# Interface replacements in a nanobody designed against Wag31

The target was the cell wall synthesis protein Wag31 from Mycolicibacterium sp. GF69.

Target sequence: MADLERQLAEPRDAHDPGAGRHRLTAEEVHNVAFSKPPLFKRGYDEDEVDAFLERVETTLRDPSAAGGLKPADLDGLTFSKPPIGKRGYNEDEVDSFLRLIEIELTQRS

Starting nanobody, numbered sequentially: QVQLQESGGGLVQAGGSLRLSCAASGQTSSRNLMGWFRQAPGKEREFVALIFIKLGITYYADSVQGRFTISRDNAETTVYLQMNSLKPEDTAVYYCAADDPSSGRSFREFGYWGQGTQVTVSS

Modelled complex:
Amino acid sequence: MADLERQLAEPRDAHDPGAGRHRLTAEEVHNVAFSKPPLFKRGYDEDEVDAFLERVETTLRDPSAAGGLKPADLDGLTFSKPPIGKRGYNEDEVDSFLRLIEIELTQRS
Amino acid sequence: QVQLQESGGGLVQAGGSLRLSCAASGQTSSRNLMGWFRQAPGKEREFVALIFIKLGITYYADSVQGRFTISRDNAETTVYLQMNSLKPEDTAVYYCAADDPSSGRSFREFGYWGQGTQVTVSS
């Protein structure tokens, strides 16, 4: 069964690049909000997720900048548990959003 | 476990429209990314559209952009694919897919798949 990442990496028609296409934008990343994890579960550390999403946002605003994210930067990406007393961000929601980010970065590379 | 059931496929003339539905049951609180894929005979399954259920963010393959619209119901248990301006090239079995949060390291495959619904577009 073909995977999503490979299919999105197929050649694009450069004659009409991006016309009518929805792309993940820096504004959408800036405005994303994650729920708390389910009761009795701890999620991902909020500061770590937020710092990574700032890097995504910067990359989407200026793809030519040195140090921009590439799809390979999401390989094996995970986040620490939050500090004691904090619940963090819902892991499932963050993980799903990372898939959207990987799709977008693959499209731009 | 998540169970997905597609409906709404059928035979339609080129230029026509169809609306596919994907009803999801099971662990509804963990489904954050759902989408549609399609497979024509003898071809690889290809991406069509995605929706991040909680946020409403959508993403489309180039071949369907502007013609297809993915959406969800208010209860977030059903995802729709509105297919307009259909072409013979859209003929395929359409599959609904959902992410599997327990396999969160794999960005390459969805964990849950429906059985498919046939869409046939005649010229």
């Amino acid at each position: 069964m073909a995977d999503l990442e490979r299919q999105l990496a197929e050649p694009r028609d450069a004659h009409d690049p991006g016309a009518g296409r929805h792309r993940l934008t820096a504004e959408e990343v800036h405005n994303v909000a994650f729920s708390k994890p389910p009761l009795f579960k701890r999620g991902y550390d909020e500061d770590e997720v937020d710092a990574f999403l700032e890097r995504v946002e910067t990359t989407l605003r200026d793809p030519s900048a040195a140090g921009g994210l590439k799809p390979a930067d999401l390989d094996g990406l995970t986040f620490s548990k939050p500090p004691i007393g904090k619940r963090g961000y819902n892991e499932d929601e963050v993980d799903s959003f990372l898939r959207l980010i990987e799709i977008e970065l693959t499209q731009r590379s | 476990q998540v169970q997905l059931q597609e409906s709404g496929g059928g035979l339609v003339q080129a230029g026509g429209s169809l609306r596919l539905s994907c009803a999801a049951s099971g662990q509804t609180s963990s489904r954050n990314l759902m989408g549609w894929f399609r497979q024509a005979p003898g071809k690889e399954r290809e991406f069509v559209a995605l929706i991040f259920i909680k946020l409403g963010i959508t993403y489309y393959a180039d071949s369907v952009q502007g013609r297809f619209t993915i959406s969800r119901d208010n209860a977030e248990t059903t995802v729709y694919l509105q297919m307009n301006s259909l072409k013979p090239e859209d003929t395929a079995v359409y599959y609904c897919a959902a992410d599997d949060p327990s396999s969160g390291r794999s960005f390459r495959e969805f964990g849950y798949w429906g059985q498919g619904t046939q869409v046939t577009v005649s010229s």

All structures and binding changes were predicted by a computational model, not measured.

## L to F at position 33, D to S at position 99

In the starting binder, the initial baseline, L33 and D99 both lay against target R99, and D99 hydrogen-bonded to target S96. Replacing them with F and S seemed to diminish predicted affinity. The mutant could not be placed reliably, so its contacts offered no explanation.

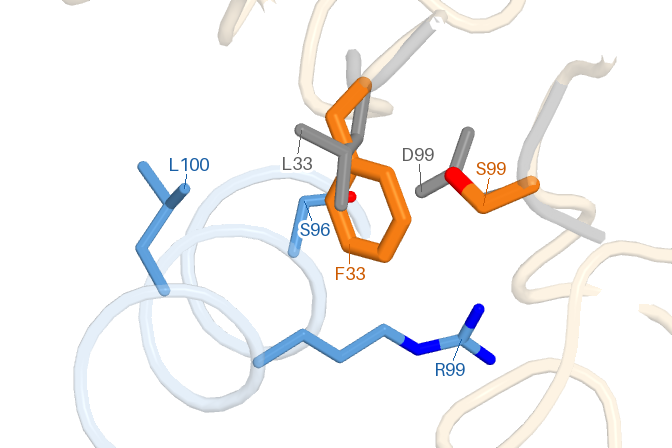
L to F at 33 and D to S at 99 on the earlier pose, with old side chains gray, new ones orange, and target S96, R99 and L100 blue. Here and below, any dashes link polar atoms that lie close in one sampled model; some don't hold up in repeat predictions, and the text doesn't count them.

## L to M at position 33, S to I at position 106

Both binder residues met target R99, L33 by packing and S106 through a backbone hydrogen bond. Relative to the baseline, the replacements weakened the modelled association. No dependable pose emerged, and either change may have disturbed the fit around target R99.

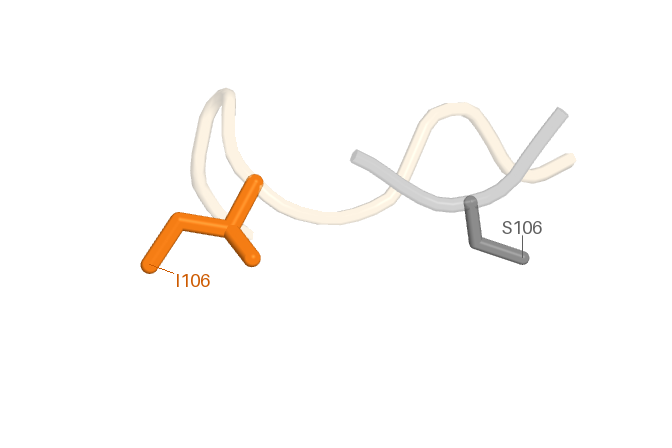
S to I at 106, overlaid on the earlier pose.

## F to T at position 52, Y to H at position 59

Binder F52 touched target E93, S96 and F97, while binder Y59 touched target R23, I103 and Q107. For this mutant, the predicted strength of binding persisted, and the baseline was retained.

T52 touched target L100, and H59 contacted target R23 and L100 and hydrogen-bonded to E104 and Q107. These gains may have offset hydrogen bonds lost by binder N32, Q65 and D99.

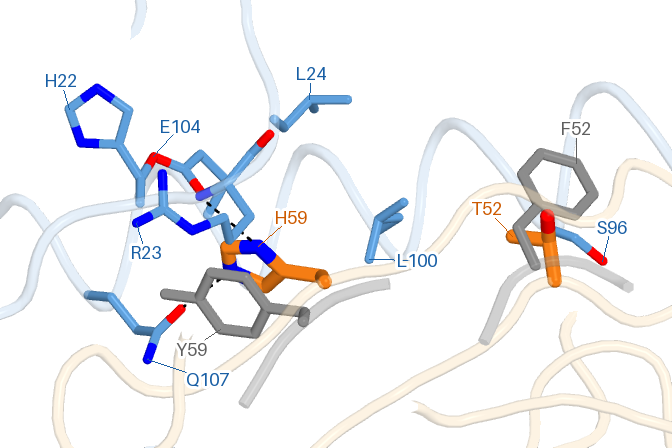
F to T at 52 and Y to H at 59, with target R23, L100, E104 and Q107.

## L to R at position 33, L to G at position 55

Binder L33 rested on target R99, and binder L55 on target V32. The computed effect on binding, judged against the baseline, was a reduction. The pose was uncertain, but repulsion between two arginines and removal of a hydrophobic side chain were both plausible causes.

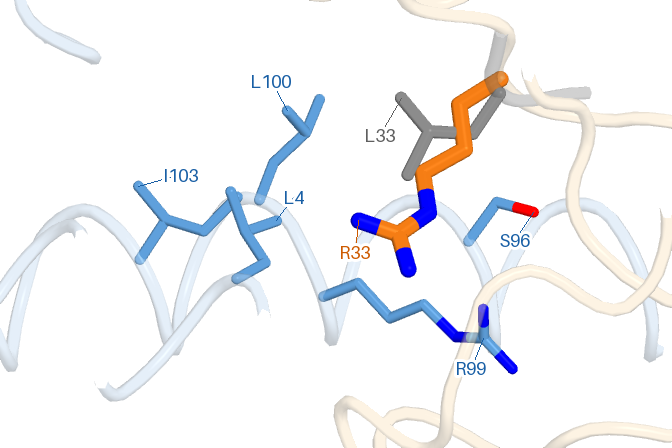
L to R at 33 on the earlier pose, with target S96, R99, L100 and I103.

## F to Y at position 52, I to L at position 53

Binder F52 contacted target E93, S96 and F97, whereas binder I53 had no consistent partner. The replacements seemed to enhance predicted affinity, and the mutant became the baseline.

Y52 lay against target S96, F97 and L100, while L53 still lacked a partner. The ring may have sat better on this largely hydrophobic helical patch, although neither replacement was tested alone.

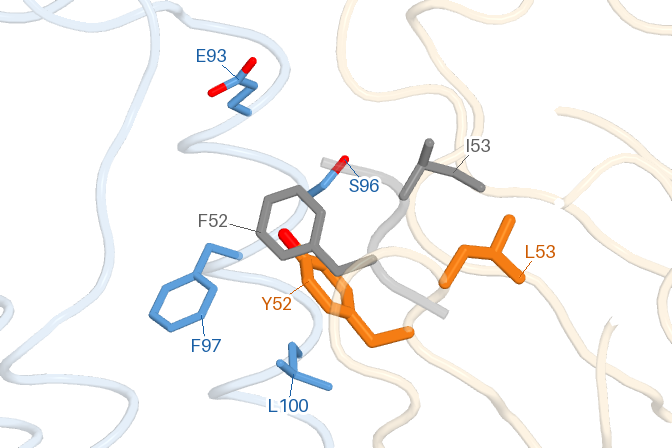
F to Y at 52 and I to L at 53, with target E93, S96, F97 and L100.

## T to R at position 58

Binder T58 only grazed target R21, H22 and R23. The replacement did not appreciably alter the modelled association, and the baseline stood. R58 reached target G20 in a shifted pose. With so little contact beforehand, there was probably little to lose.

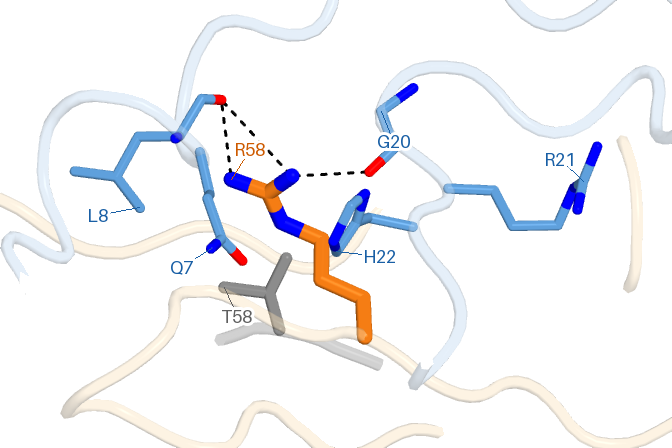
T to R at 58, with target G20, R21 and H22.

## I to R at position 57, R to N at position 108

Binder I57 nestled among target H22, R23, L24 and L100, and binder R108 formed salt bridges with target D75 and E102. For this mutant, the computed strength of binding held steady, and neither replacement was kept.

In a shifted pose, R57 touched target H22 and formed a salt bridge with target E28, while N108 made no lasting contact. New packing by binder F47 and Y59 may have helped balance the losses.

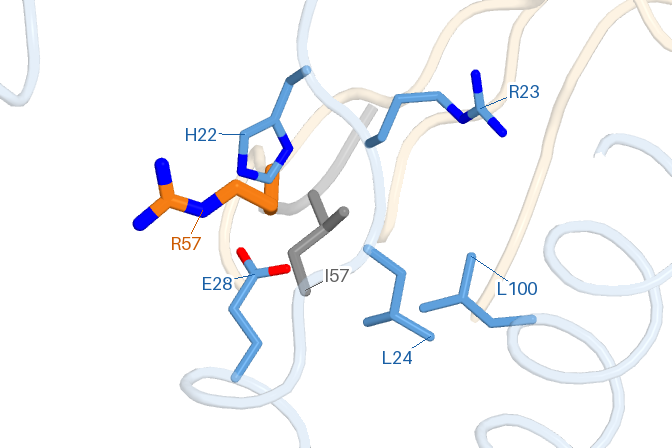
I to R at 57, with target H22, R23, L24, E28 and L100.

## L to Y at position 50, D to Y at position 99

Binder L50 touched target I103, and binder D99 made a hydrogen bond to target S96 and a salt bridge with target R99. The predicted effect on binding, against the baseline, was a large reduction. No reliable pose was found. The added bulk may have crowded the interface, but neither tyrosine could be singled out.

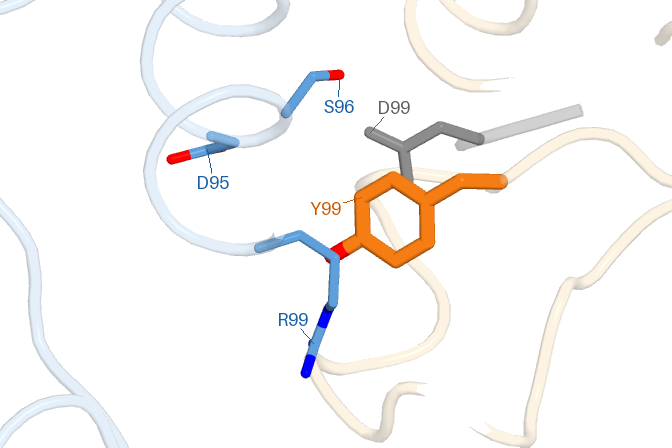
D to Y at 99, with target D95, S96 and R99.

## R to L at position 108

Binder R108 paired with the acidic target residues D75 and E102. Leucine seemed to enhance predicted affinity and was carried forward.

L108 lay against target L4 and E5, and binder F107 gained contact with target I103. Nonpolar packing against the target's N-terminal helix apparently outweighed the salt bridges, which often contribute little when exposed to water.

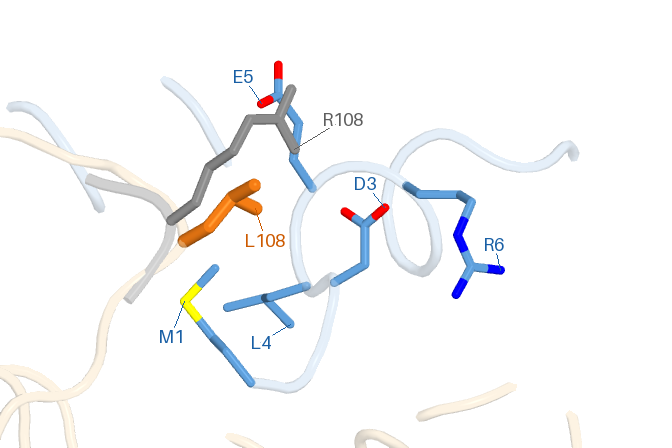
R to L at 108, with the old binder overlaid on the new pose beside target L4 and E5.

## S to T at position 30, D to Y at position 99

Binder S30 had no stable contact, while binder D99 still bonded to target S96 and R99. The replacements left the modelled association essentially unaltered, and the baseline remained.

T30 touched target D92, and Y99 rested against target S96 and R99. Aromatic packing may have compensated for the lost polar bonds. This tolerance suggested that the earlier large loss involved binder Y50, alone or combined with Y99.

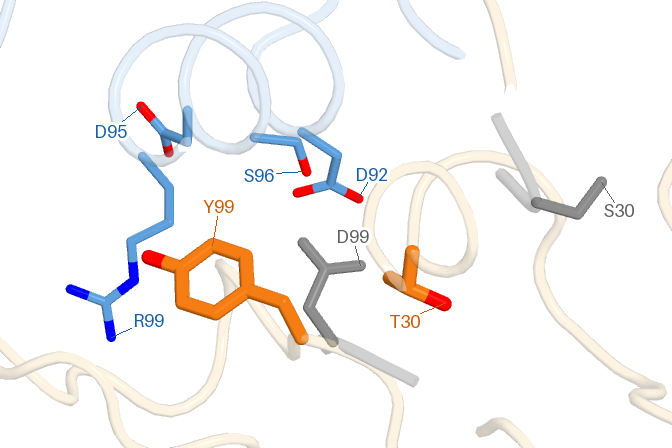
S to T at 30 and D to Y at 99, with target D92, D95, S96 and R99.

## G to L at position 56, Y to F at position 59

Binder G56 brushed target H22. Binder Y59 contacted target R23, L100, I103, E104 and Q107, hydrogen-bonding to E104. For this mutant, the predicted strength of binding shrank relative to the baseline.

L56 found no steady partner, F59 kept only target L100 and I103, and binder T58 lost a backbone hydrogen bond with target H22. Either removal of the tyrosine hydroxyl or disturbance of the loop by leucine could have been responsible.

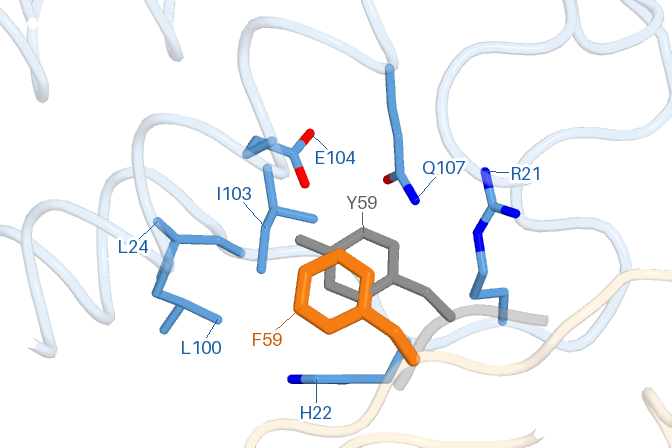
Y to F at 59, with target L100, I103, E104 and Q107.

## D to Y at position 99, E to G at position 109

Binder D99 bonded to target S96 and R99, and binder E109 was in marginal contact with that arginine. The computed effect on binding was an improvement, giving a new baseline.

The pose moved, with Y99 lying along target D95, S96 and R99 and G109 remaining peripheral. Binder S29 reached target E93, and binder S30 hydrogen-bonded to target D92. Since Y99 had been neutral alongside T30, glycine may have helped the loop settle, but it was never tested alone.

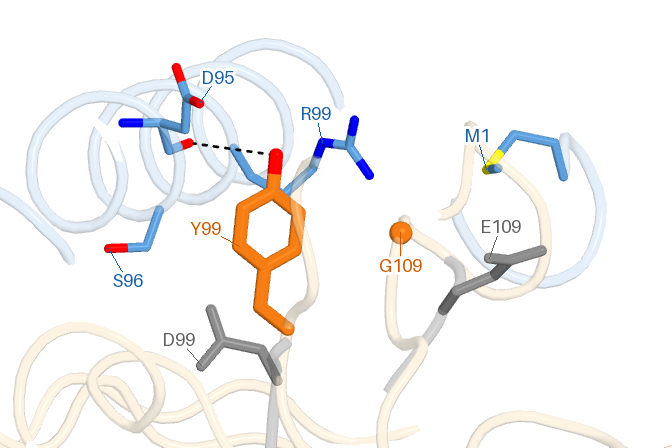
D to Y at 99 and E to G at 109, with target M1, D95, S96 and R99.

## S to T at position 30, T to K at position 58

Binder S30 hydrogen-bonded to target D92, and binder T58 shared a backbone hydrogen bond with target H22. Relative to the baseline, the replacements weakened the predicted association.

T30 merely touched target D92, and K58 skimmed target G20 and H22. Binder L55 also lost its backbone bond to target H22 and its contact with E28. Losses at either site could have explained the decline.

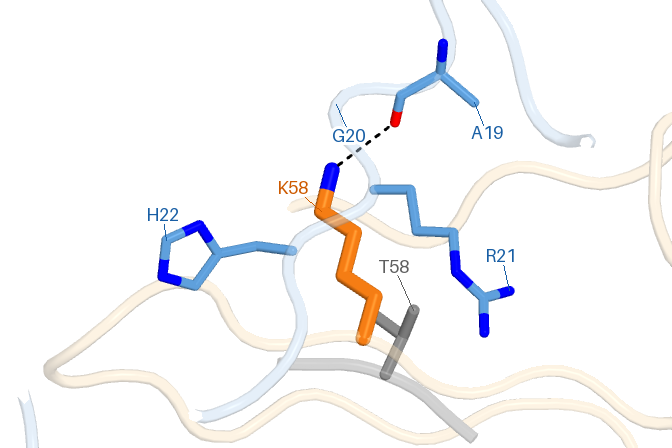
T to K at 58 in the double mutant, with target G20, R21 and H22.

## T to K at position 58

Binder T58, the backbone partner of target H22, was next replaced alone. For this mutant, the computed strength of binding fell below the baseline.

K58 again made only glancing contact, binder L55 lost the same interactions, and binder S30 lost its bond to target D92. Lysine probably unsettled the loop's pairing with target H22. Arginine had been tolerated here, but in a baseline where T58 lacked that bond.

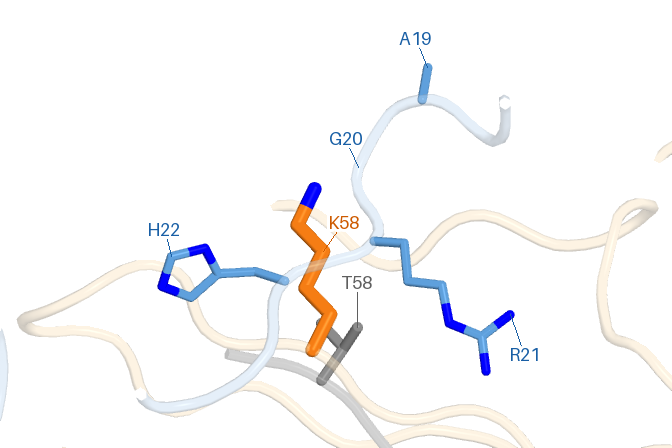
T to K at 58 alone, with target G20, R21 and H22.

## S to T at position 30

Binder S30, hydrogen-bonded to target D92, was also replaced alone. The predicted effect on binding was neutral, and the baseline was kept.

T30 touched target D92 without the bond, and binder K54 lost its salt bridge with target E93. Both interactions appeared dispensable, pointing to K58 as the liability in the double mutant.

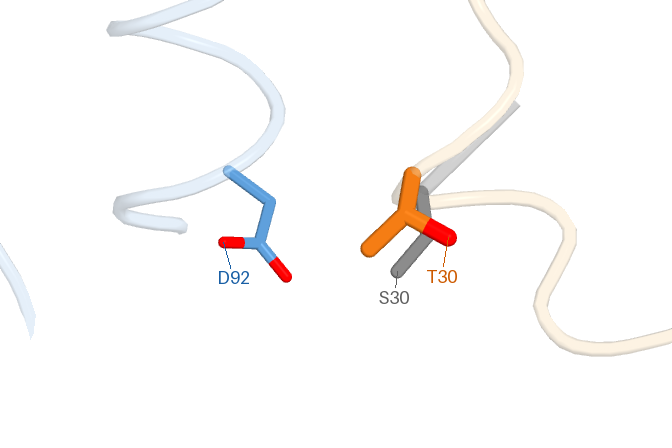
S to T at 30, with target D92.

## N to L at position 32, G to E at position 56

Binder N32 scarcely reached target E93 and S96, and binder G56 brushed target H22. The replacements seemed to enhance predicted affinity, and both entered the baseline.

In a shifted pose, L32 packed against target E93 and S96, while E56 stayed marginal. Binder F37, F47 and L50 gained interactions with target L4, Q7 and I103, respectively. Leucine may have filled space along the helix, although its contribution was not isolated.

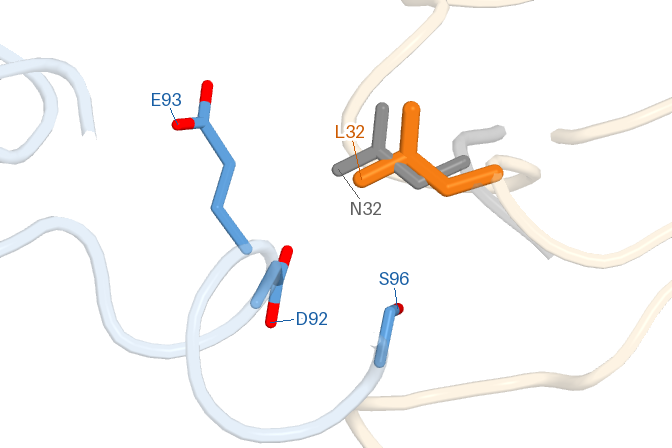
N to L at 32, with target D92, E93 and S96.

## S to Y at position 29, Y to V at position 52

Binder S29 touched target E93, and binder Y52 covered target F97 and L100. Relative to the baseline, the replacements greatly weakened the modelled association, and no trustworthy pose remained.

Valine may have left the hydrophobic patch poorly covered. However, the similarly small T52 had been tolerated alongside H59, so added bulk at position 29 was also a possible cause.

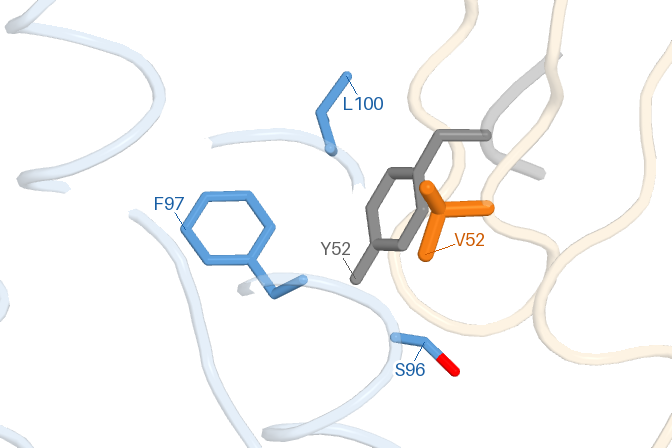
Y to V at 52, with target S96, F97 and L100.

## Final design

The best design carried N to L at position 32, F to Y at 52, I to L at 53, G to E at 56, D to Y at 99, R to L at 108 and E to G at 109. Its predicted binding was far better than at the start, and its interface was modelled with confidence.

Final sequence: QVQLQESGGGLVQAGGSLRLSCAASGQTSSRLLMGWFRQAPGKEREFVALIYLKLEITYYADSVQGRFTISRDNAETTVYLQMNSLKPEDTAVYYCAAYDPSSGRSFLGFGYWGQGTQVTVSS

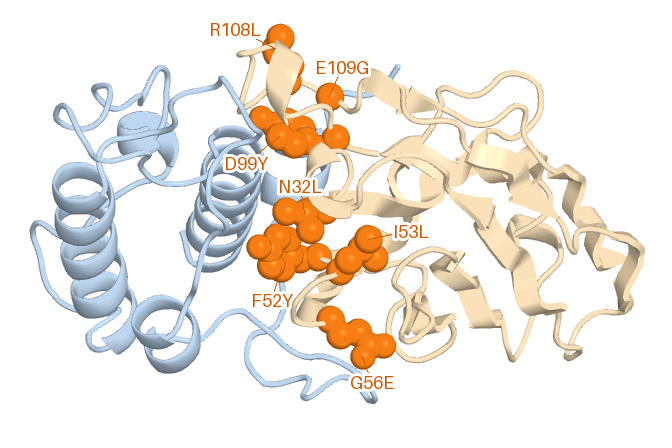
The final complex, with the target pale blue, the binder pale orange and the replaced side chains as orange spheres.

## What the predictions favored

The predictions favored hydrophobic and aromatic side chains along the target helix from D92 to Q107. Binder L32 met target E93 and S96, Y52 covered target F97 and L100, and L50 met target I103. Binder L33, Y99, F107 and the S106 backbone surrounded target R99, which needed no acidic partner. Binder position 59 appeared to suit a ring capable of hydrogen bonding to target E104.

Beside the helix, the backbones of binder L55 and T58 held target H22, with the nonpolar I57 packed alongside. Binder framework residues F37, E44, R45 and F47 engaged the target's N-terminal helix. Leucine was favored over arginine at binder position 108, although it kept no steady contact in the final pose.

The clearest replacement to avoid was lysine at binder position 58. Changes to L33, tyrosine at 50, F59 with L56, and V52 with Y29 were also disfavored, but these were tested only in double mutants, so their individual effects remained uncertain.